Client: The target is an RNA 2',3'-cyclic phosphodiesterase from Bacillota. What is its site like?

Target sequence: MSARMRLFWAVTFPEEVKQGLDLLREKWSPFLPGAKWVQRENFHLTVKFLGEVDVSLVSALGEAAAQDVPRVAPFDIELDGWGTFGRPPRVLWVGVGGDLAALEELWRAVEEAAARFGFVPEKKFAAHVTLARLRQPQGVEALRQRAEADLAQAGMPYRVTVGELHLMQSHLTRHGPNYASILRLHLGR

Starting minibinder, 67 residues: MDDLYSFDGDKVIIKTSEGEVELDYDDVEARLAVFFEVAEEEGIPASDREEVVDDFIEWLVAEAEKQ

Folding the sequences together gives this model.
């Protein structure tokens, strides 16, 4: 077998936004014992998970996306709100608003490019920014009583200009995941 | 970077505190597919799958270290 890379397409954030998200960890972690928090440098919005990709395919994947992704003009999103995925709750997240039509256009361009290489198209896009994975979800109820005030006090909504899309490689170490951008596509170019 | 896992032919190499453990690639993929199915049934979207894989690999390492 050829070497493989674990890859996903993502929007990344400015440092001040990452810092704001990380401050929520400090405030909320006492309510969520055992949670695995996303490290500040790793906050992102996933557009498409690709999985383990043969290294020989990576250049072609990037070229395919480069045909359509730059046709999307830069746009603004907002990070605001919170919620969970899972029954019981397994993922704690911050919501994504703003120009959702443009975000969906970006997502569809990525899906169409990946489909040429046999990656299964997703039927829907659940845009979110993961804060933590939960082990003891009971504390989520305590968050319901305070979370909207905490988000407002943290200065949300956070406005983010989406001008780039990154192909991210994931490295899972003993100290958690480390994400590296291996390709950058510019919107509107 | 000192990744917890790598590939060697049809094997997945898991790095544990006590050394490397070889697992069959097809068995690992079958187990991961179950993790994805459970996640989907719980309402966790495909856009969160890079974290599901992280949980899966950490689980594999923990299981290997119990042996």
């Amino acid at each position: 077998m050829s070497a493989r890379m674990r890859l996903f397409w993502a929007v990344t954030f400015p440092e001040e936004v990452k810092q704001g998200l990380d401050l929520l960890r400090e405030k909320w972690s006492p309510f969520l014992p055992g949670a695995k928090w996303v490290q500040r440098e790793n906050f992102h919005l996933t557009v498409k998970f690709l999985g383990e990709v043969d290294v020989s395919l990576v250049s072609a994947l990037g070229e395919a996306a480069a045909q359509d992704v730059p046709r999307v003009a830069p746009f603004d999103i907002e990070l605001d709100g919170w919620g969970t995925f899972g029954r019981p709750p397994r993922v704690l997240w911050v919501g994504v608003g703003g120009d959702l039509a443009a975000l969906e256009e970006l997502w569809r361009a990525v899906e169409e490019a990946a489909a040429r290489f046999g990656f299964v198209p997703e039927k829907k896009f659940a845009a979110h920014v993961t804060l933590a994975r939960l082990r003891q979800p009971q504390g989520v109820e305590a968050l319901r009583q305070r979370a909207e005030a905490d988000l407002a006090q943290a200065g949300m909504p956070y406005r983010v200009t989406v001008g780039e899309l990154h192909l991210m490689q994931s490295h899972l170490t003993r100290h958690g995941p480390n994400y590296a951008s291996i390709l950058r596509l510019h919107l509107g170019r | 970077m000192d990744d917890l896992y790598s590939f060697d032919g049809d094997k997945v190499i898991i790095k544990t505190s006590e050394g490397e453990v070889e697992l069959d690639y097809d068995d690992v993929e079958a187990r991961l597919a179950v993790f994805f199915e459970v996640a989907e049934e719980e309402g966790i979207p495909a856009s969160d799958r890079e974290e599901v894989v992280d949980d899966f690999i950490e689980w594999l390492v923990a299981e290997a270290e119990k042996q």

Consultant: The site spans strands and loops rich in arginines, histidines and aromatic residues. The binder meets it mainly with an acidic second helix, the preceding loop and its N-terminal segment. All structures and binding effects here are computed rather than measured, and may be mistaken.

Client: What does D3E+E50A+V53I+I57M do in the first round?

Consultant: Predicted affinity falls sharply. In the second helix, binder E50 hydrogen-bonds to target H44 and T46; alanine keeps contact with target F8 and F49 but cannot make those bonds. Binder position 3 also loses its hydrogen bond to target H171, and M57 only grazes target L172. Shortening E50 is a plausible cause, though four substitutions change together.

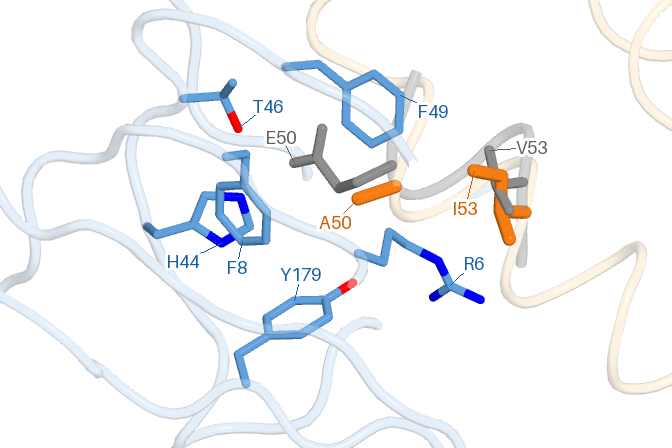
E50A and V53I near target R6, F8, H44, T46 and F49, with old side chains gray, new ones orange and target residues blue. The close-ups each come from a single predicted structure, whose polar contacts are dashed; the text follows the consensus of the predictions, so the two can differ.

Client: And E42N alone, on the starting design?

Consultant: It is expected to help, and gives the best design so far. This first-helix position keeps its backbone hydrogen bond with target R87 but loses one with G86 and a salt bridge with R90. Binder E50 trades its bonds to target H44 and T46 for a salt bridge with R6. These contacts do not readily explain the gain.

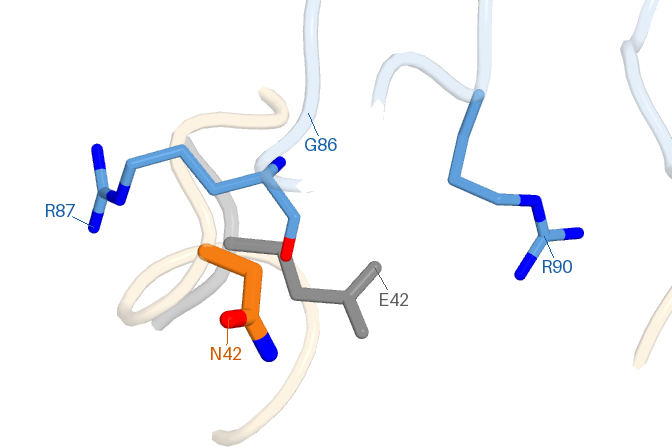
E42N beside target G86, R87 and R90.

Client: What about adding S17R+P45L+E50A+E65F?

Consultant: That brings a large predicted loss, and the binder cannot be placed reliably. Binder S17 and E65 have no lasting contacts beforehand, whereas P45 rests against target F85 and A126, and E50 reaches target R6, F8, F49, S170 and Y179. Suspicion therefore falls on P45L and E50A.

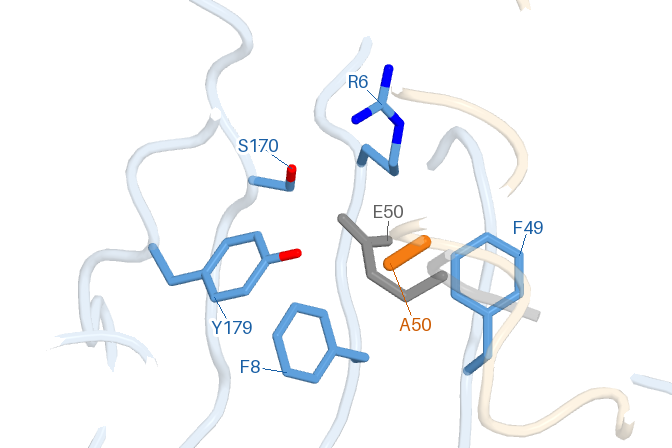
E50A among target R6, F8, F49, S170 and Y179.

Client: How does K15Y+Y25F+D48A fare?

Consultant: Predicted affinity rises, and all three carry forward. In the binder's second strand, Y15 gains a backbone hydrogen bond to target R174, while F25 in the first helix still leans on target R4. Loop residue 48 gives up hydrogen bonds to target H128 and T130 and shifts from V91 to F85. A small side chain may let the loop settle better, but no substitution is isolated.

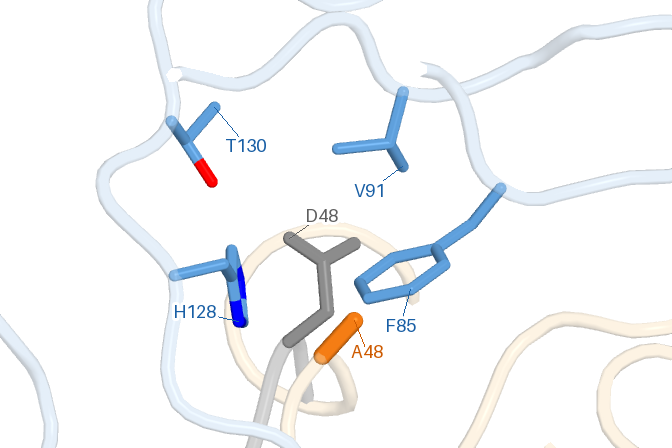
D48A with target F85, V91, H128 and T130.

Client: What comes of D3L+R49Y+V53S+D54Y?

Consultant: A predicted gain, making this the best design so far. Binder Y54 replaces salt bridges to target R6 and R133 with packing against R133, L172 and P177, a surface that plausibly suits a broad ring. Binder S53 hydrogen-bonds to target R6, and binder L3 lies against target H171, although position 49 loses its salt bridge to target E122. Binder E51 also gains a hydrogen bond to target H128. The credit belongs to the group.

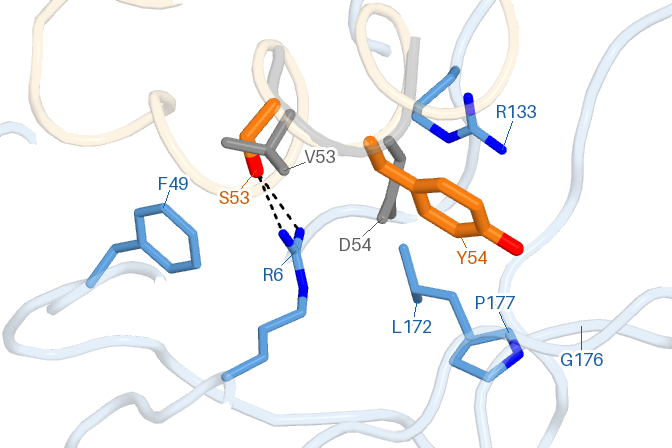
D54Y and V53S near target R6, F49, R133, L172 and P177.

Client: From there, what does F7H+E50D+S53V do?

Consultant: It is expected to hurt. Valine lacks the hydroxyl that lets binder S53 bond to target R6. The shorter D50 retains hydrogen bonds to target H44 and T46, but not Y179 or R6. In the binder's first strand, H7 loses target S2 and A3 and gains a hydrogen bond to target E52, while binder Y5 loses its own. Any of these could matter.

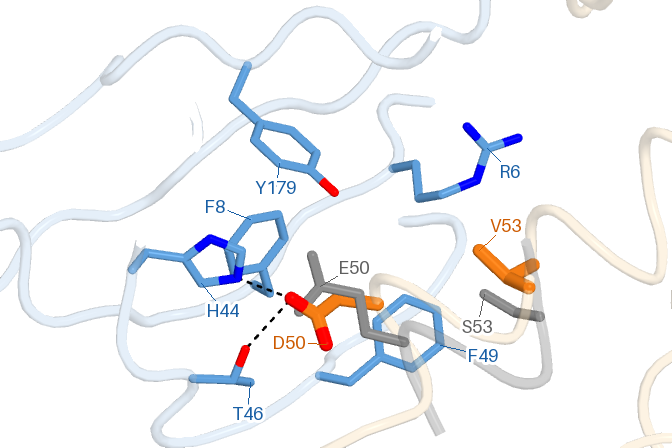
E50D and S53V near target R6, H44, T46, F49 and Y179.

Client: And the round with E41S+Y54R+D55Y?

Consultant: Predicted affinity drops steeply, with no dependable binding arrangement. The substitutions remove the ring of binder Y54 and the charge that pairs binder D55 with target R90, R133 and R135. Losing an acid and adding an arginine beside that positive patch is probably unfavorable.

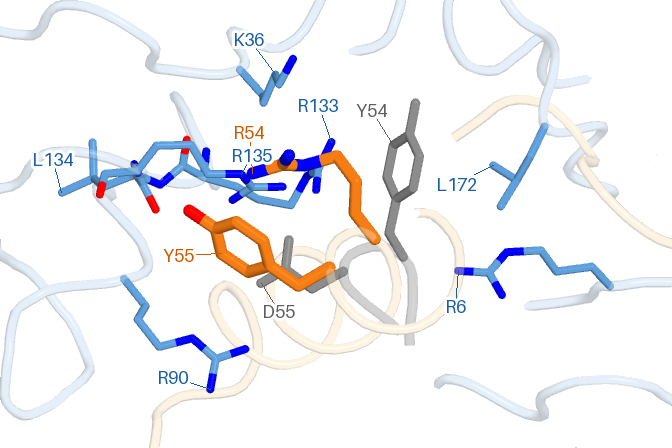
Y54R and D55Y, overlaid on the earlier design's pose, near target R90, R133, R135 and L172.

Client: What happens with L3T+P45I+A48L?

Consultant: The predicted loss is large. Binder T3 loses target H171, and binder I45 loses target F85. Although binder L48 adds contact with target H128, the backbone bond between binder G43 and target G86 disappears. Bulkier side chains may push this loop out of position.

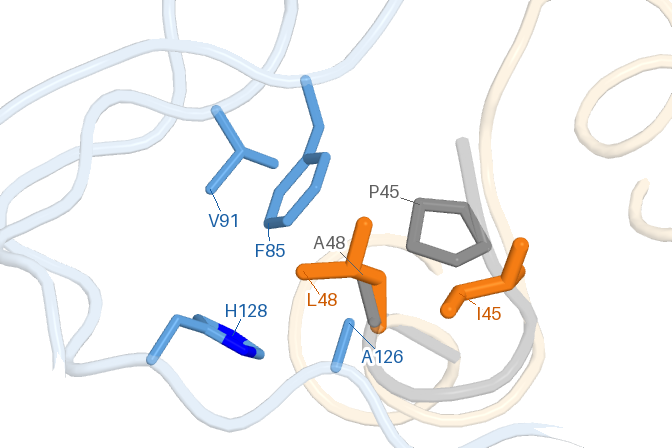
A48L and P45I with target F85, V91, A126 and H128.

Client: How about Y15K+F25Y+N42E+E50D?

Consultant: Together they are expected to hurt considerably. Binder E42 recovers its salt bridge to target R90, but the binder loses hydrogen bonds from position 15 to target R174, from 50 to target Y179 and from 43 to target G86. With three reversions alongside it, the cost of the shorter acid cannot be separated out.

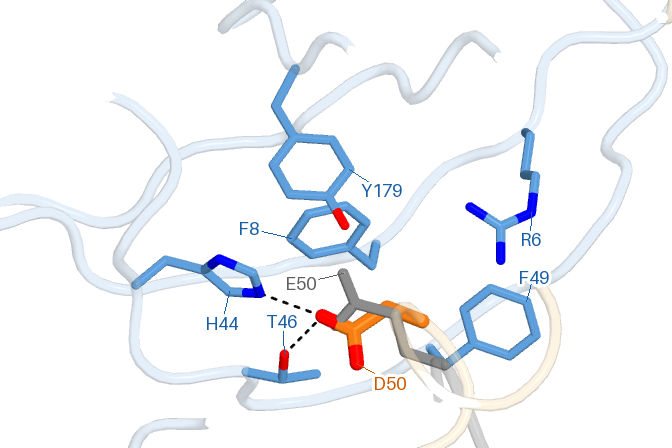
E50D among target R6, F8, H44, T46, F49 and Y179.

Client: What is the effect of F25Y+E29N+E65R?

Consultant: Predicted affinity falls a long way. Binder Y25 adds a hydrogen bond to target R4, but position 29 loses its faint contact with target E52, and position 65 loses its salt bridge to target R174. That charge reversal is a reasonable suspect, though binder G43 and S53 lose contacts too.

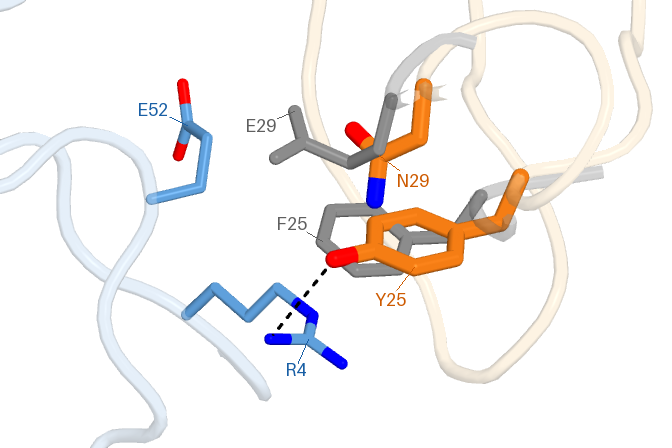
F25Y and E29N beside target R4 and E52.

Client: And F7R+E29R+G43L?

Consultant: This round gives a large predicted loss. Both new arginines sit close to target R4, where like charges should repel. Binder L43 touches target R87 but loses the glycine's backbone bond with target G86, perhaps because leucine cannot easily adopt the same backbone shape.

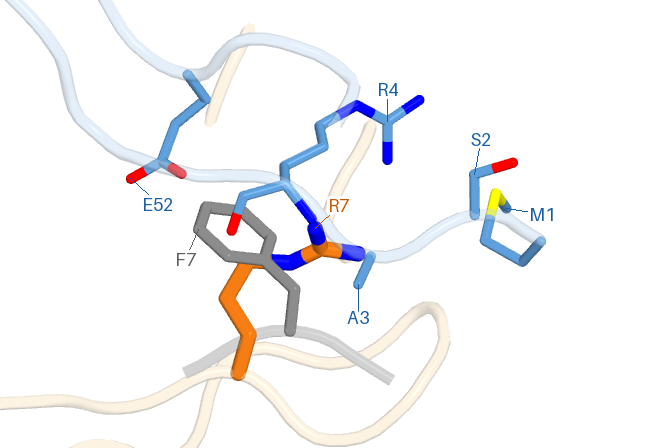
F7R near target S2, A3, R4 and E52.

Client: What does P45A do by itself?

Consultant: Predicted affinity falls. Alanine still touches target F85 but no longer reaches A126. Nearby contacts rearrange: binder S47 gains a hydrogen bond to target H128 as binder E51 loses one. This single substitution suggests that proline supplies both packing and a useful loop shape.

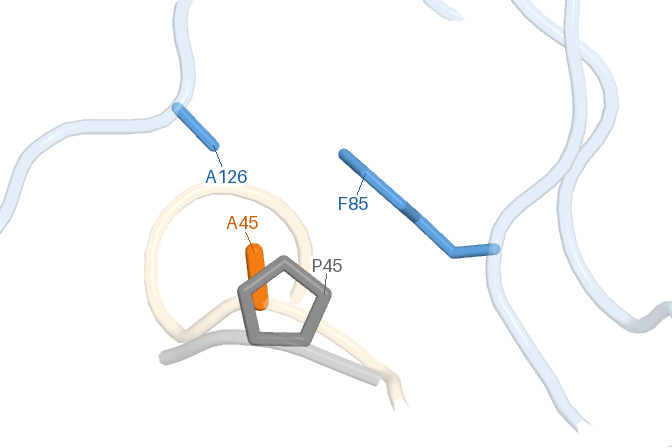
P45A beside target F85 and A126.

Client: How does Y5W+E29Q+E41Y+A48I turn out?

Consultant: It is expected to hurt badly. Binder W5 stays against target E52 but loses the tyrosine's hydrogen bond there and its contact with target L172. Positions 29 and 41 keep their contacts. Binder I48 reaches target V91 and H128 just as binder E51 loses both, so the larger side chain may displace the glutamate.

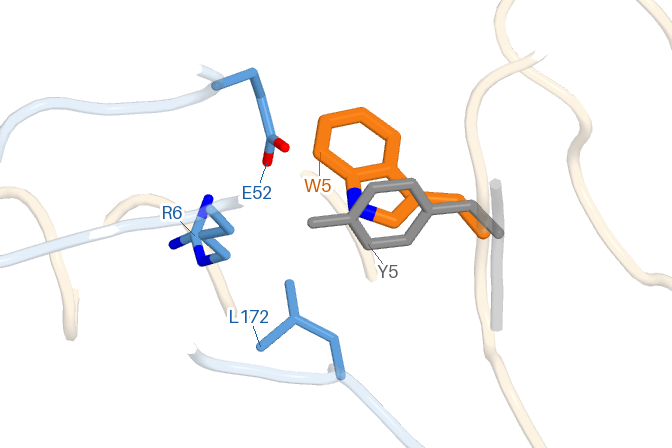
Y5W with target R6, E52 and L172.

Client: What about L4V+F25Y+E51R?

Consultant: Predicted affinity plunges, and the binder's placement becomes uncertain. Beforehand, binder L4 pairs its backbone with target L172, and binder E51 hydrogen-bonds to target H128 and T130 beside R133. A long, positive side chain probably fits poorly in place of that glutamate, though the other substitutions may contribute.

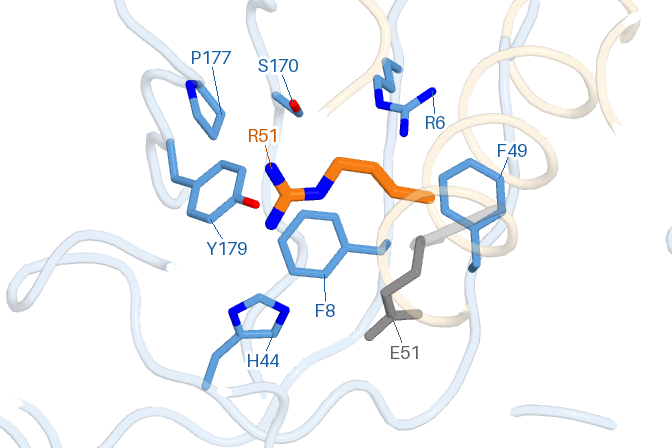
E51R, overlaid on the earlier design's pose, with target R6, F8, H44, F49 and Y179.

Client: And S6K+E51A+D55E?

Consultant: The result is a predicted loss. Binder A51 cannot make the glutamate's hydrogen bonds to target H128 and T130. Binder E55 keeps the salt bridge to target R90 but loses R133 and R135, suggesting that length matters as well as charge. Position 6 gives up only a marginal contact with target S2.

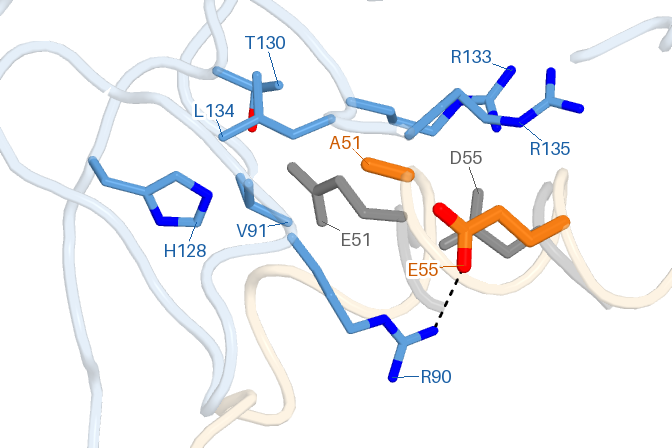
E51A and D55E near target R90, H128, T130, R133 and R135.

Client: Which design is best overall?

Consultant: The one from round five, carrying D3L+K15Y+Y25F+E42N+D48A+R49Y+V53S+D54Y. It shows a large predicted gain over the start, and its interface is modelled with confidence.

Final sequence: MDLLYSFDGDKVIIYTSEGEVELDFDDVEARLAVFFEVAEENGIPASAYEEVSYDFIEWLVAEAEKQ

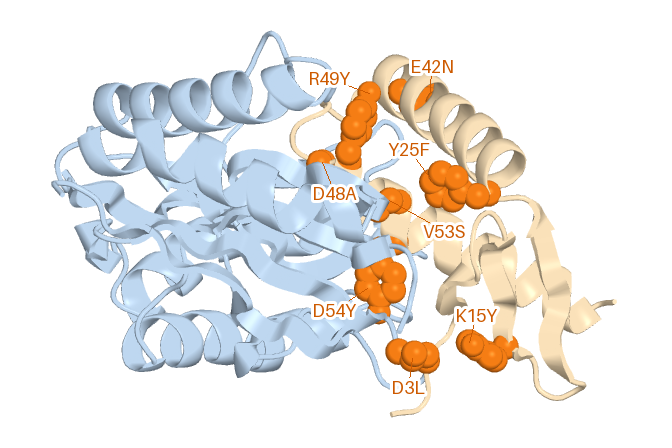
The whole final complex, with the target pale blue, the binder pale orange and side chains that differ from the start as orange spheres.

Client: So what does this target want from a binder?

Consultant: The predictions favor well-placed acids on the binder's second helix: E50 facing target H44, T46 and Y179, E51 facing target H128 and T130, and D55, E58 and E65 pairing with target arginines. Alongside them, they favor serine at 53 for target R6 and tyrosine at 54 for target R133, L172 and P177.

Leading into that helix, the preferred binder has N42, then a compact loop with G43, P45 and A48 against target F85 and G86. At its N-terminal end, L4 follows target L172, while aromatic Y5 and F7, joined by F25, cover target E52 and R4. Binder Y15 adds a backbone bond to target R174.

The predictions argue against positive charges near the target's arginines, shortened glutamates at binder positions 50 and 51, and extra bulk in the loop. Only E42N and P45A are examined alone, so the other preferences remain inferences from grouped substitutions.